Client: The target is secretion accessory protein EsaB/YukD: MAQDTHINVTINFKKWGGRTHDLRIPKHQPVKALLLNLVETLKMTQPNMSHCAIKVANKELLLTDDDRLTDFQITDGDIIEIL

The starting antibody Fv, with heavy (HC) and light (LC) chains each numbered sequentially, is: VH: EVQLVESGGGLVQPGGSLRLSCAASGFISDDDTSNWVRQAPGKGLEWVGEIIALYSAKTTHYAESVKGRFTISRDDSKNSLYLQMNSLKTEDTAVYYCARESLVFDWDTVGPSAEFPWGQGTTVTVSS VL: DIVMTQTPLSLSVTPGQPASISCKSSQSLLRPSGRNGLNWVLQKPGQSPQRLIYEASKRSSGVPDRFSGSGSGTDFTLKISRVEAEDVGVYYCMQDLRLTTFGQGTKLEIK

Modelled complex:
């Protein structure tokens, strides 16, 4: 049986001047790596990448730099705010 | 090995429209950077625009010279990339190439593939 | 737009001798990740372009190891250790950090 490596989430980029996206992201990546990959690959306007944080708004969870989605109770359909 | 074939070129009057297609034979990743690049007769390479797909997000970017007139799209069910060209000008006369680069994942990083196929090109001539 | 400036614009080389092409960008091509958005592309006579080098120094699949890229930031170099007849064509540097732009091209000929 193939292992599920991705999760379907909604990510709100409003604080970076962006919009909300429905994404299928890898769940094992550190938050910093995930955001760096999105910013550099999609050529997004980027704030200071020294410290990265996300909030799982519907669950009141805060994840930072080295945190991984798999270490928290995050499921398909969760809503993430980029801080 | 992926092969790309462009089609849809031809002769068109200024102000006209054309749609170019780029069909891929072989595997194309869901995550890739797809480009249109053109070359006017006797000139160098000029980037036209791109569509980037990562994690189901898609974004497009265009050279200033074509912005508002050209639109890039992709149809993953047909493994195809399109360039819709409107309000064509004589300076749009060129050979148009498509080029597609799969994105590869290595631990926590995403980057370009070691393979970057280009098509053979299709010729667009804008002339009265 | 990021302006890419190549030197020389034309190069005539005896087979078996080395060749070197310089590319300078008007802005740094270094990403926050530390990767440079600099590529080298070759267009042989009558053919489609092909990428030789990506991320400044990595060879694309099938590219011989006599081709090497170096540099970071704004200054980049493509070197061919031993030029062969099949290497003739026009070499372009190409940045993909922002809206992609090409250098003017360097025509390599065998003398």
């Amino acid at each position: 049986m193939a292992q599920d490596t991705h999760i379907n989430v909604t990510i709100n980029f409003k604080k970076w001047g962006g919009r909300t996206h429905d994404l299928r992201i890898p769940k094992h990546q550190p938050v910093k790596a995930l955001l760096l990959n999105l910013v550099e690959t999609l050529k997004m306007t980027q704030p200071n990448m020294s410290h990265c944080a996300i909030k799982v708004a519907n669950k009141e969870l805060l994840l930072t730099d080295d945190d991984r989605l798999t270490d928290f109770q995050i499921t398909d359909g969760d809503i993430i705010e980029i801080l | 090995e992926v092969q790309l074939v462009e089609s849809g070129g031809g002769l068109v009057q200024p102000g006209g429209s054309l749609r170019l297609s780029c069909a891929a034979s072989g595997f194309i990743s869901d995550d890739d950077t797809s480009n249109w690049v053109r070359q006017a007769p006797g000139k160098g390479l000029e980037w036209v625009g791109e569509i980037i797909a990562l994690y189901s997000a898609k974004t497009t970017h265009y050279a200033e010279s074509v912005k508002g007139r050209f639109t890039i799209s992709r149809d993953d069910s047909k493994n195809s990339l399109y360039l819709q060209m409107n309000s064509l000008k004589t300076e749009d006369t060129a050979v148009y190439y498509c080029a597609r680069e799969s994105l590869v994942f290595d631990w926590d990083t995403v980057g370009p593939s070691a393979e970057f196929p280009w098509g053979q090109g299709t010729t667009v001539t804008v002339s009265s | 737009d990021i302006v890419m400036t190549q030197t020389p614009l034309s190069l005539s080389v005896t087979p078996g001798q080395p060749a070197s092409i310089s590319c300078k960008s008007s802005q740094s091509l270094l990403r926050p990740s530390g990767r440079n958005g600099l590529n080298w592309v070759l267009q042989k006579p009558g053919q489609s372009p092909q990428r030789l080098i990506y991320e400044a120094s990595k060879r694309s699949s099938g590219v011989p190891d006599r081709f090497s890229g170096s540099g970071s930031g704004t200054d980049f170099t493509l070197k061919i250790s031993r030029v062969e007849a099949e290497d003739v064509g026009v070499y372009y540097c190409m940045q993909d950090l922002r809206l992609t732009t090409f250098g003017q091209g360097t025509k390599l000929e065998i003398k």

Consultant: Every structure and effect on binding here comes from computation, not experiment.

Client: Rate HC valine 110 to leucine as positive, negative or null for affinity.

Consultant: Negative, by prediction. This CDR-H3 residue keeps its contact and backbone hydrogen bond with target Asn37. Despite new contacts elsewhere, HC Ile52 and Thr59 lose target Leu42, and HC Leu103 loses target Thr41, so the extra bulk may unsettle the fit.

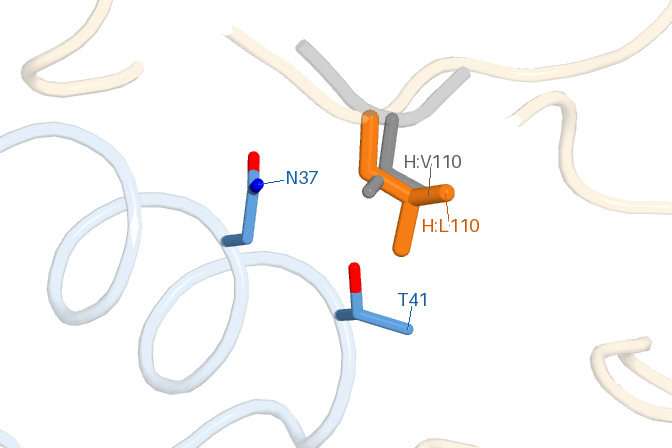
HC valine 110 (gray) to leucine (orange), with target Asn37 and Thr41 in blue. Dashes in these pictures mark polar contacts in a single prediction; only those that persist from model to model count as bonds in the text.

Client: Is the HC leucine 54 to methionine variant expected to keep, gain or lose binding?

Consultant: It is expected to lose a great deal. Leu54, in CDR-H2, nestles against Leu38, Thr41 and Leu42 on the target's helix. Methionine yields no reliable placement, which suggests that hydrophobicity without leucine's branched shape is insufficient.

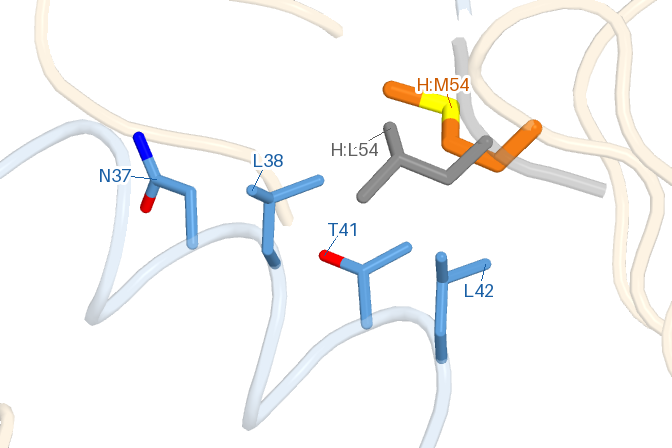
HC leucine 54 to methionine, beside target Leu38, Thr41 and Leu42.

Client: Imagine the parent with only HC aspartate 108 changed to asparagine. How does affinity compare?

Consultant: Predicted affinity is roughly unchanged, so the parent stays. Either CDR-H3 residue touches target Pro30 and Ala33 and makes a backbone hydrogen bond to target Asn37. The charge appears dispensable.

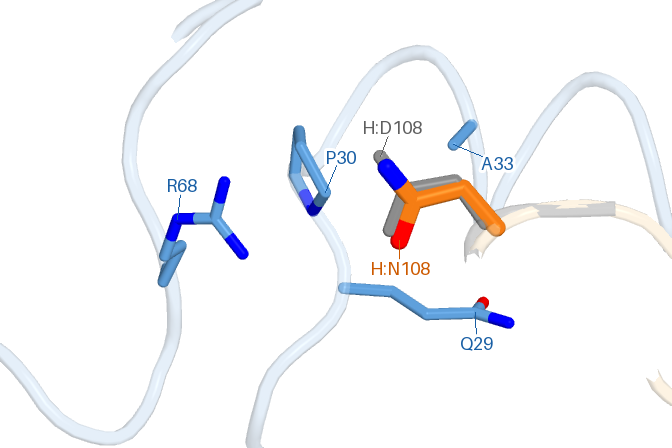
HC aspartate 108 to asparagine, near target Gln29, Pro30 and Ala33.

Client: Is the HC tyrosine 55 to glutamate variant expected to bind less well than the parent?

Consultant: Yes, much weaker binding is predicted. Tyr55, in CDR-H2, pairs backbone to backbone with target Arg24 and lies against target Ile25, Pro26, Leu34 and Leu38. Glutamate touches only target Leu23 and Arg24, in a shifted pose without that hydrogen bond. A carboxylate probably suits this nonpolar patch poorly.

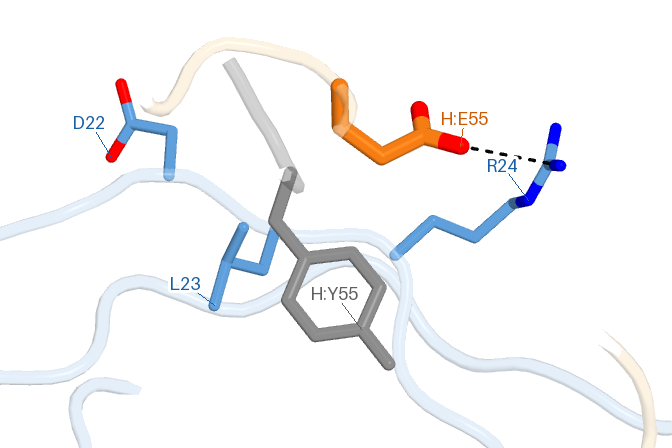
HC tyrosine 55 to glutamate near target Asp22, Leu23 and Arg24, with the parent overlaid on the new pose.

Client: Does binding survive HC leucine 54 to proline intact?

Consultant: No, it is predicted to weaken. The binder sits differently, with proline meeting target Lys43 and Met44 instead of Leu38, Thr41 and Leu42. Its short, backbone-constraining ring probably cannot reproduce leucine's fit.

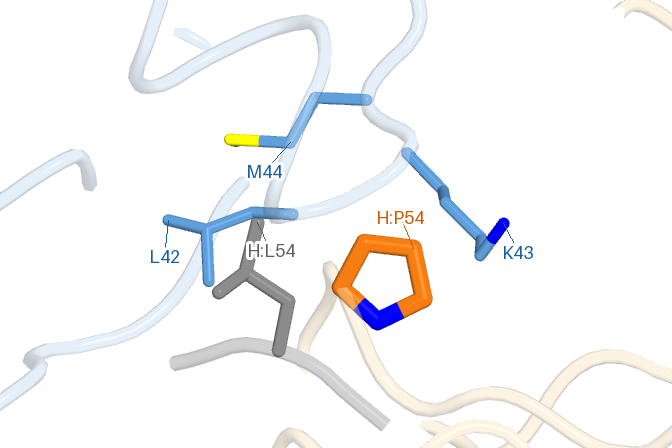
HC leucine 54 to proline near target Leu42, Lys43 and Met44, with the parent overlaid on the new pose.

Client: Is HC isoleucine 52 to glutamine positive, negative or null for affinity?

Consultant: Strongly negative, as modelled. Ile52, in CDR-H2, rests against target Thr41, Leu42 and Lys43 at the helix's end. The variant has no dependable pose to inspect, but a polar amide plausibly disrupts that packing.

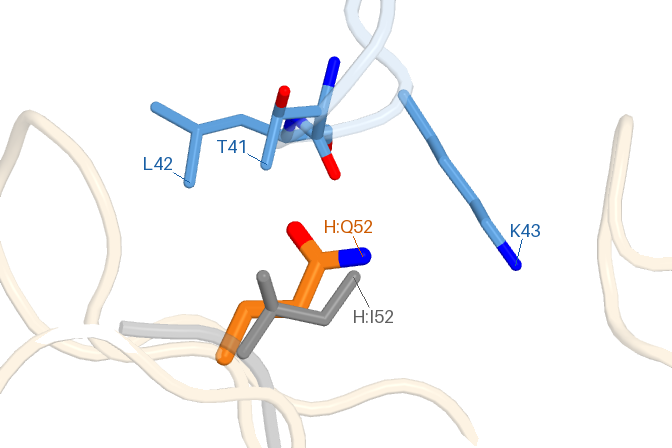
HC isoleucine 52 to glutamine, overlaid on the parent's pose, with target Thr41, Leu42 and Lys43.

Client: Should HC alanine 57 to leucine keep, gain or lose binding?

Consultant: A gain is predicted, and this variant becomes the parent. Ala57, in CDR-H2, only grazes target Leu23 and Leu42. Leucine settles against both and reaches target Phe13 and His21, apparently filling a largely hydrophobic hollow. HC Tyr55 also picks up target Leu23.

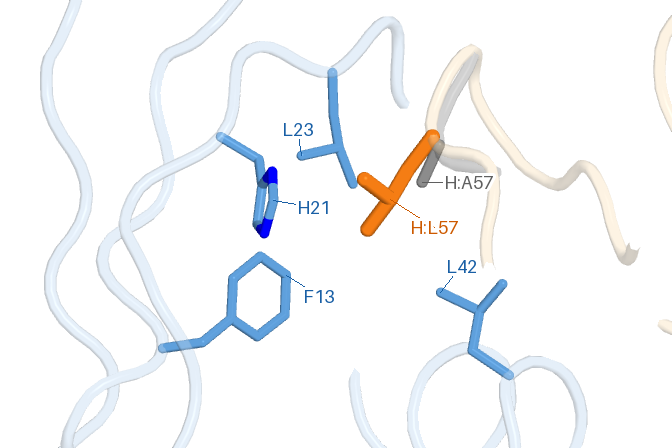
HC alanine 57 to leucine, with target Phe13, His21, Leu23 and Leu42.

Client: Suppose the only swap in this parent is HC leucine 54 to tyrosine. How does affinity compare?

Consultant: It is predicted to be far lower. Leucine's fit against the target helix gives way to an uncertain placement, perhaps because the ring is too bulky. Together with methionine and proline, this points to a shape-selective site.

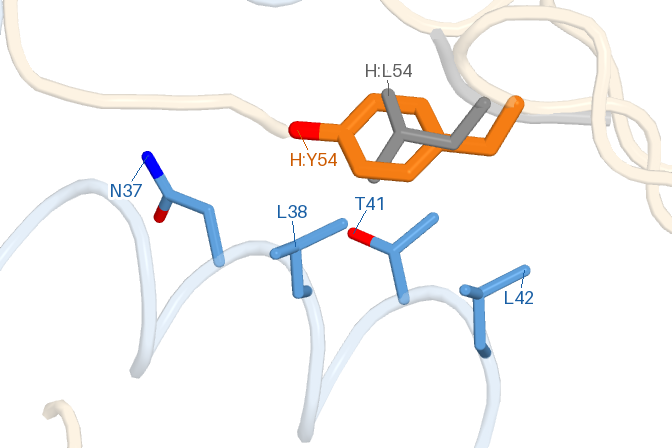
HC leucine 54 to tyrosine, beside target Leu38, Thr41 and Leu42.

Client: Is weaker binding expected from LC arginine 35 to histidine?

Consultant: No, comparable binding is expected, and arginine stays. In this parent, the CDR-L1 arginine only brushes target Glu40, so little seems lost when histidine makes no consistent contact.

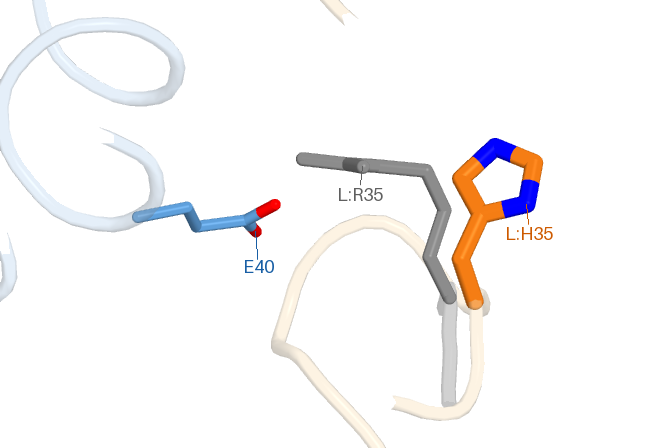
LC arginine 35 to histidine, with target Glu40.

Client: Does binding hold up under HC isoleucine 52 to valine?

Consultant: Yes, it is predicted to stay about level, and the parent is retained. Valine keeps target Thr41 and Leu42 but drops Lys43, while other contacts come and go. Unlike glutamine, it remains branched and nonpolar, which may be what matters.

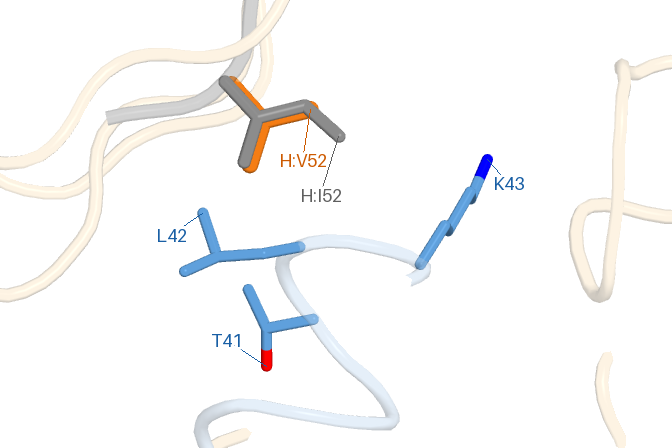
HC isoleucine 52 to valine, with target Thr41, Leu42 and Lys43.

Client: How do you rate HC phenylalanine 105 to glutamate for affinity: positive, negative or null?

Consultant: Positive, by prediction, so it joins HC Leu57 in the parent. Phe105, in CDR-H3, scarcely reaches target Gln29, whereas glutamate hydrogen-bonds to His6 on a target strand. HC Tyr55 trades target Leu23 for His6, and HC Asp108 loses target Gln29 and Ala33. Replacing an underused ring with a polar partner plausibly outweighs those losses.

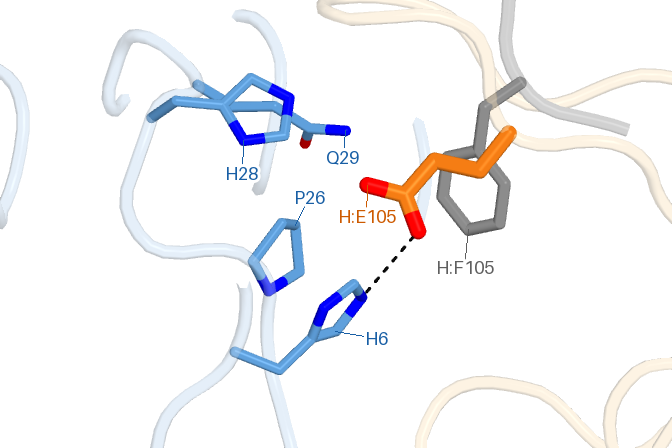
HC phenylalanine 105 to glutamate, with target His6, Pro26, His28 and Gln29.

Client: Is LC arginine 31 to histidine likely to keep, gain or lose binding?

Consultant: A large loss is predicted. Arg31, in CDR-L1, lies against target Glu40, while histidine meets target Leu36 instead. CDR-H2 contacts rearrange too, with HC Ile52 losing target Leu42 and Lys43. Arginine's length and positive charge may help position the binder beside that acidic residue.

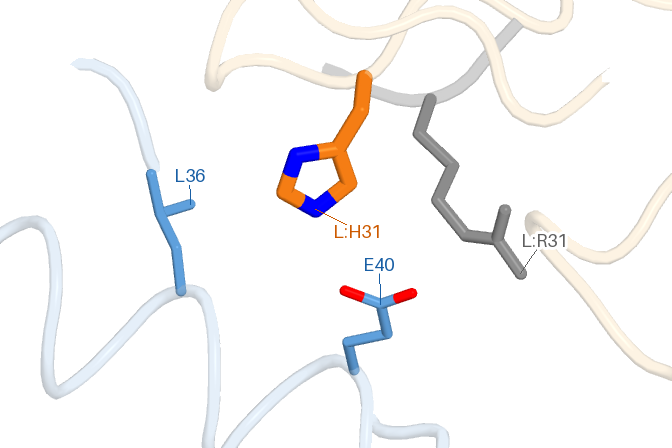
LC arginine 31 to histidine, with target Leu36 and Glu40.

Client: Picture a variant differing only by HC tyrosine 55 to isoleucine. Where does its affinity stand?

Consultant: Far below the parent's, as computed. Here tyrosine contacts target His6, Arg24, Ile25 and Pro26, with hydrogen bonds to target Gln29 and the Arg24 backbone. The pose shifts, placing isoleucine against target Phe13, Trp16, His21, Leu38 and Leu42, while HC Leu57 loses Phe13 and His21. Given the glutamate result too, tyrosine's ring seems important for holding the loop along the target strand.

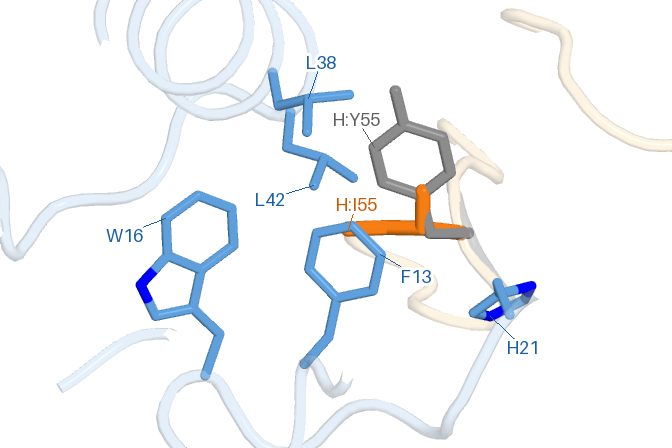
HC tyrosine 55 to isoleucine near target Phe13, Trp16 and His21, with the parent overlaid on the new pose.

Client: Would weaker binding be predicted for LC leucine 97 to arginine?

Consultant: No, similar binding is predicted, and leucine stays. This CDR-L3 residue just skims target Lys43, and arginine finds no lasting partner, so the side chain seems peripheral.

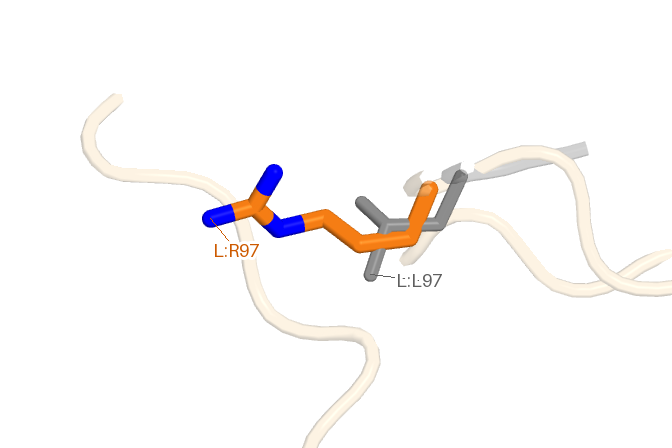
LC leucine 97 to arginine, with no target residue near enough to draw.

Client: Does binding come through HC leucine 103 to asparagine intact?

Consultant: No, modelled binding weakens. Both CDR-H3 residues touch target Thr41, so that contact alone does not explain it. Among other rearrangements, HC Asp108 loses target Pro30 and its backbone hydrogen bond to target Asn37, hinting that leucine supports the loop's shape.

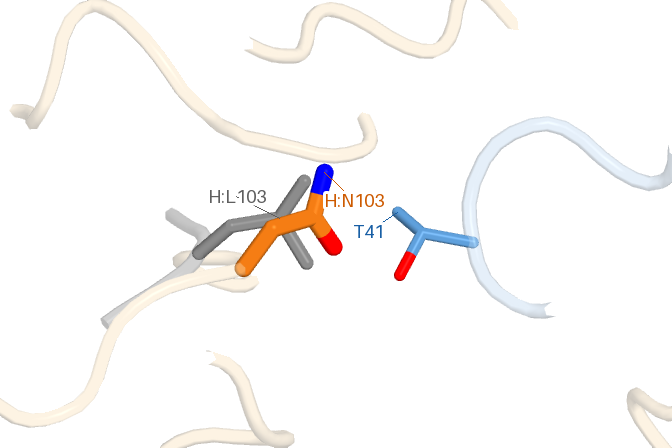
HC leucine 103 to asparagine, with target Thr41.

Client: Which design is best overall?

Consultant: The one combining HC alanine 57 to leucine with HC phenylalanine 105 to glutamate. Its interface is confidently modelled, and its predicted binding is far better than the starting design's: VH: EVQLVESGGGLVQPGGSLRLSCAASGFISDDDTSNWVRQAPGKGLEWVGEIIALYSLKTTHYAESVKGRFTISRDDSKNSLYLQMNSLKTEDTAVYYCARESLVEDWDTVGPSAEFPWGQGTTVTVSS VL: DIVMTQTPLSLSVTPGQPASISCKSSQSLLRPSGRNGLNWVLQKPGQSPQRLIYEASKRSSGVPDRFSGSGSGTDFTLKISRVEAEDVGVYYCMQDLRLTTFGQGTKLEIK

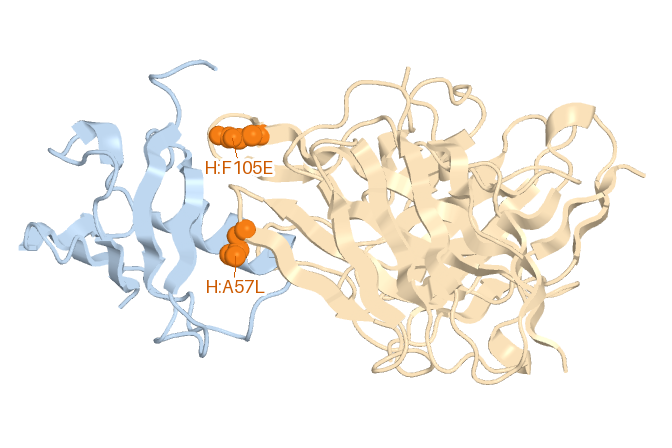
The final complex, with the target pale blue, the binder pale orange, and HC Leu57 and Glu105 as orange spheres.

Client: What does this target want from a binder?

Consultant: The predictions favor a closely fitted, hydrophobic CDR-H2. That means isoleucine or valine at HC 52 and leucine at HC 54 against the target helix, tyrosine at HC 55 along the target's Arg24 strand, and leucine at HC 57 reaching target Phe13 and Leu23. In CDR-H3, they favor Leu103, the compact Val110, and Glu105 as a partner for target His6.

Target Glu40 is met by LC Arg31 and Ser33, and in the final model by a salt bridge from LC Arg35. Target Lys43 takes a salt bridge from HC Glu50 and backbone hydrogen bonds from LC Asp96 and Arg98, though no swap tests those positions.

The predictions tolerate the swaps at HC 108, LC 97 and, in an earlier parent, LC 35. They disfavor polar amides at HC 52 or 103, histidine at LC 31, extra bulk at HC 110, and every tried replacement of HC Leu54 or Tyr55, even the hydrophobic ones.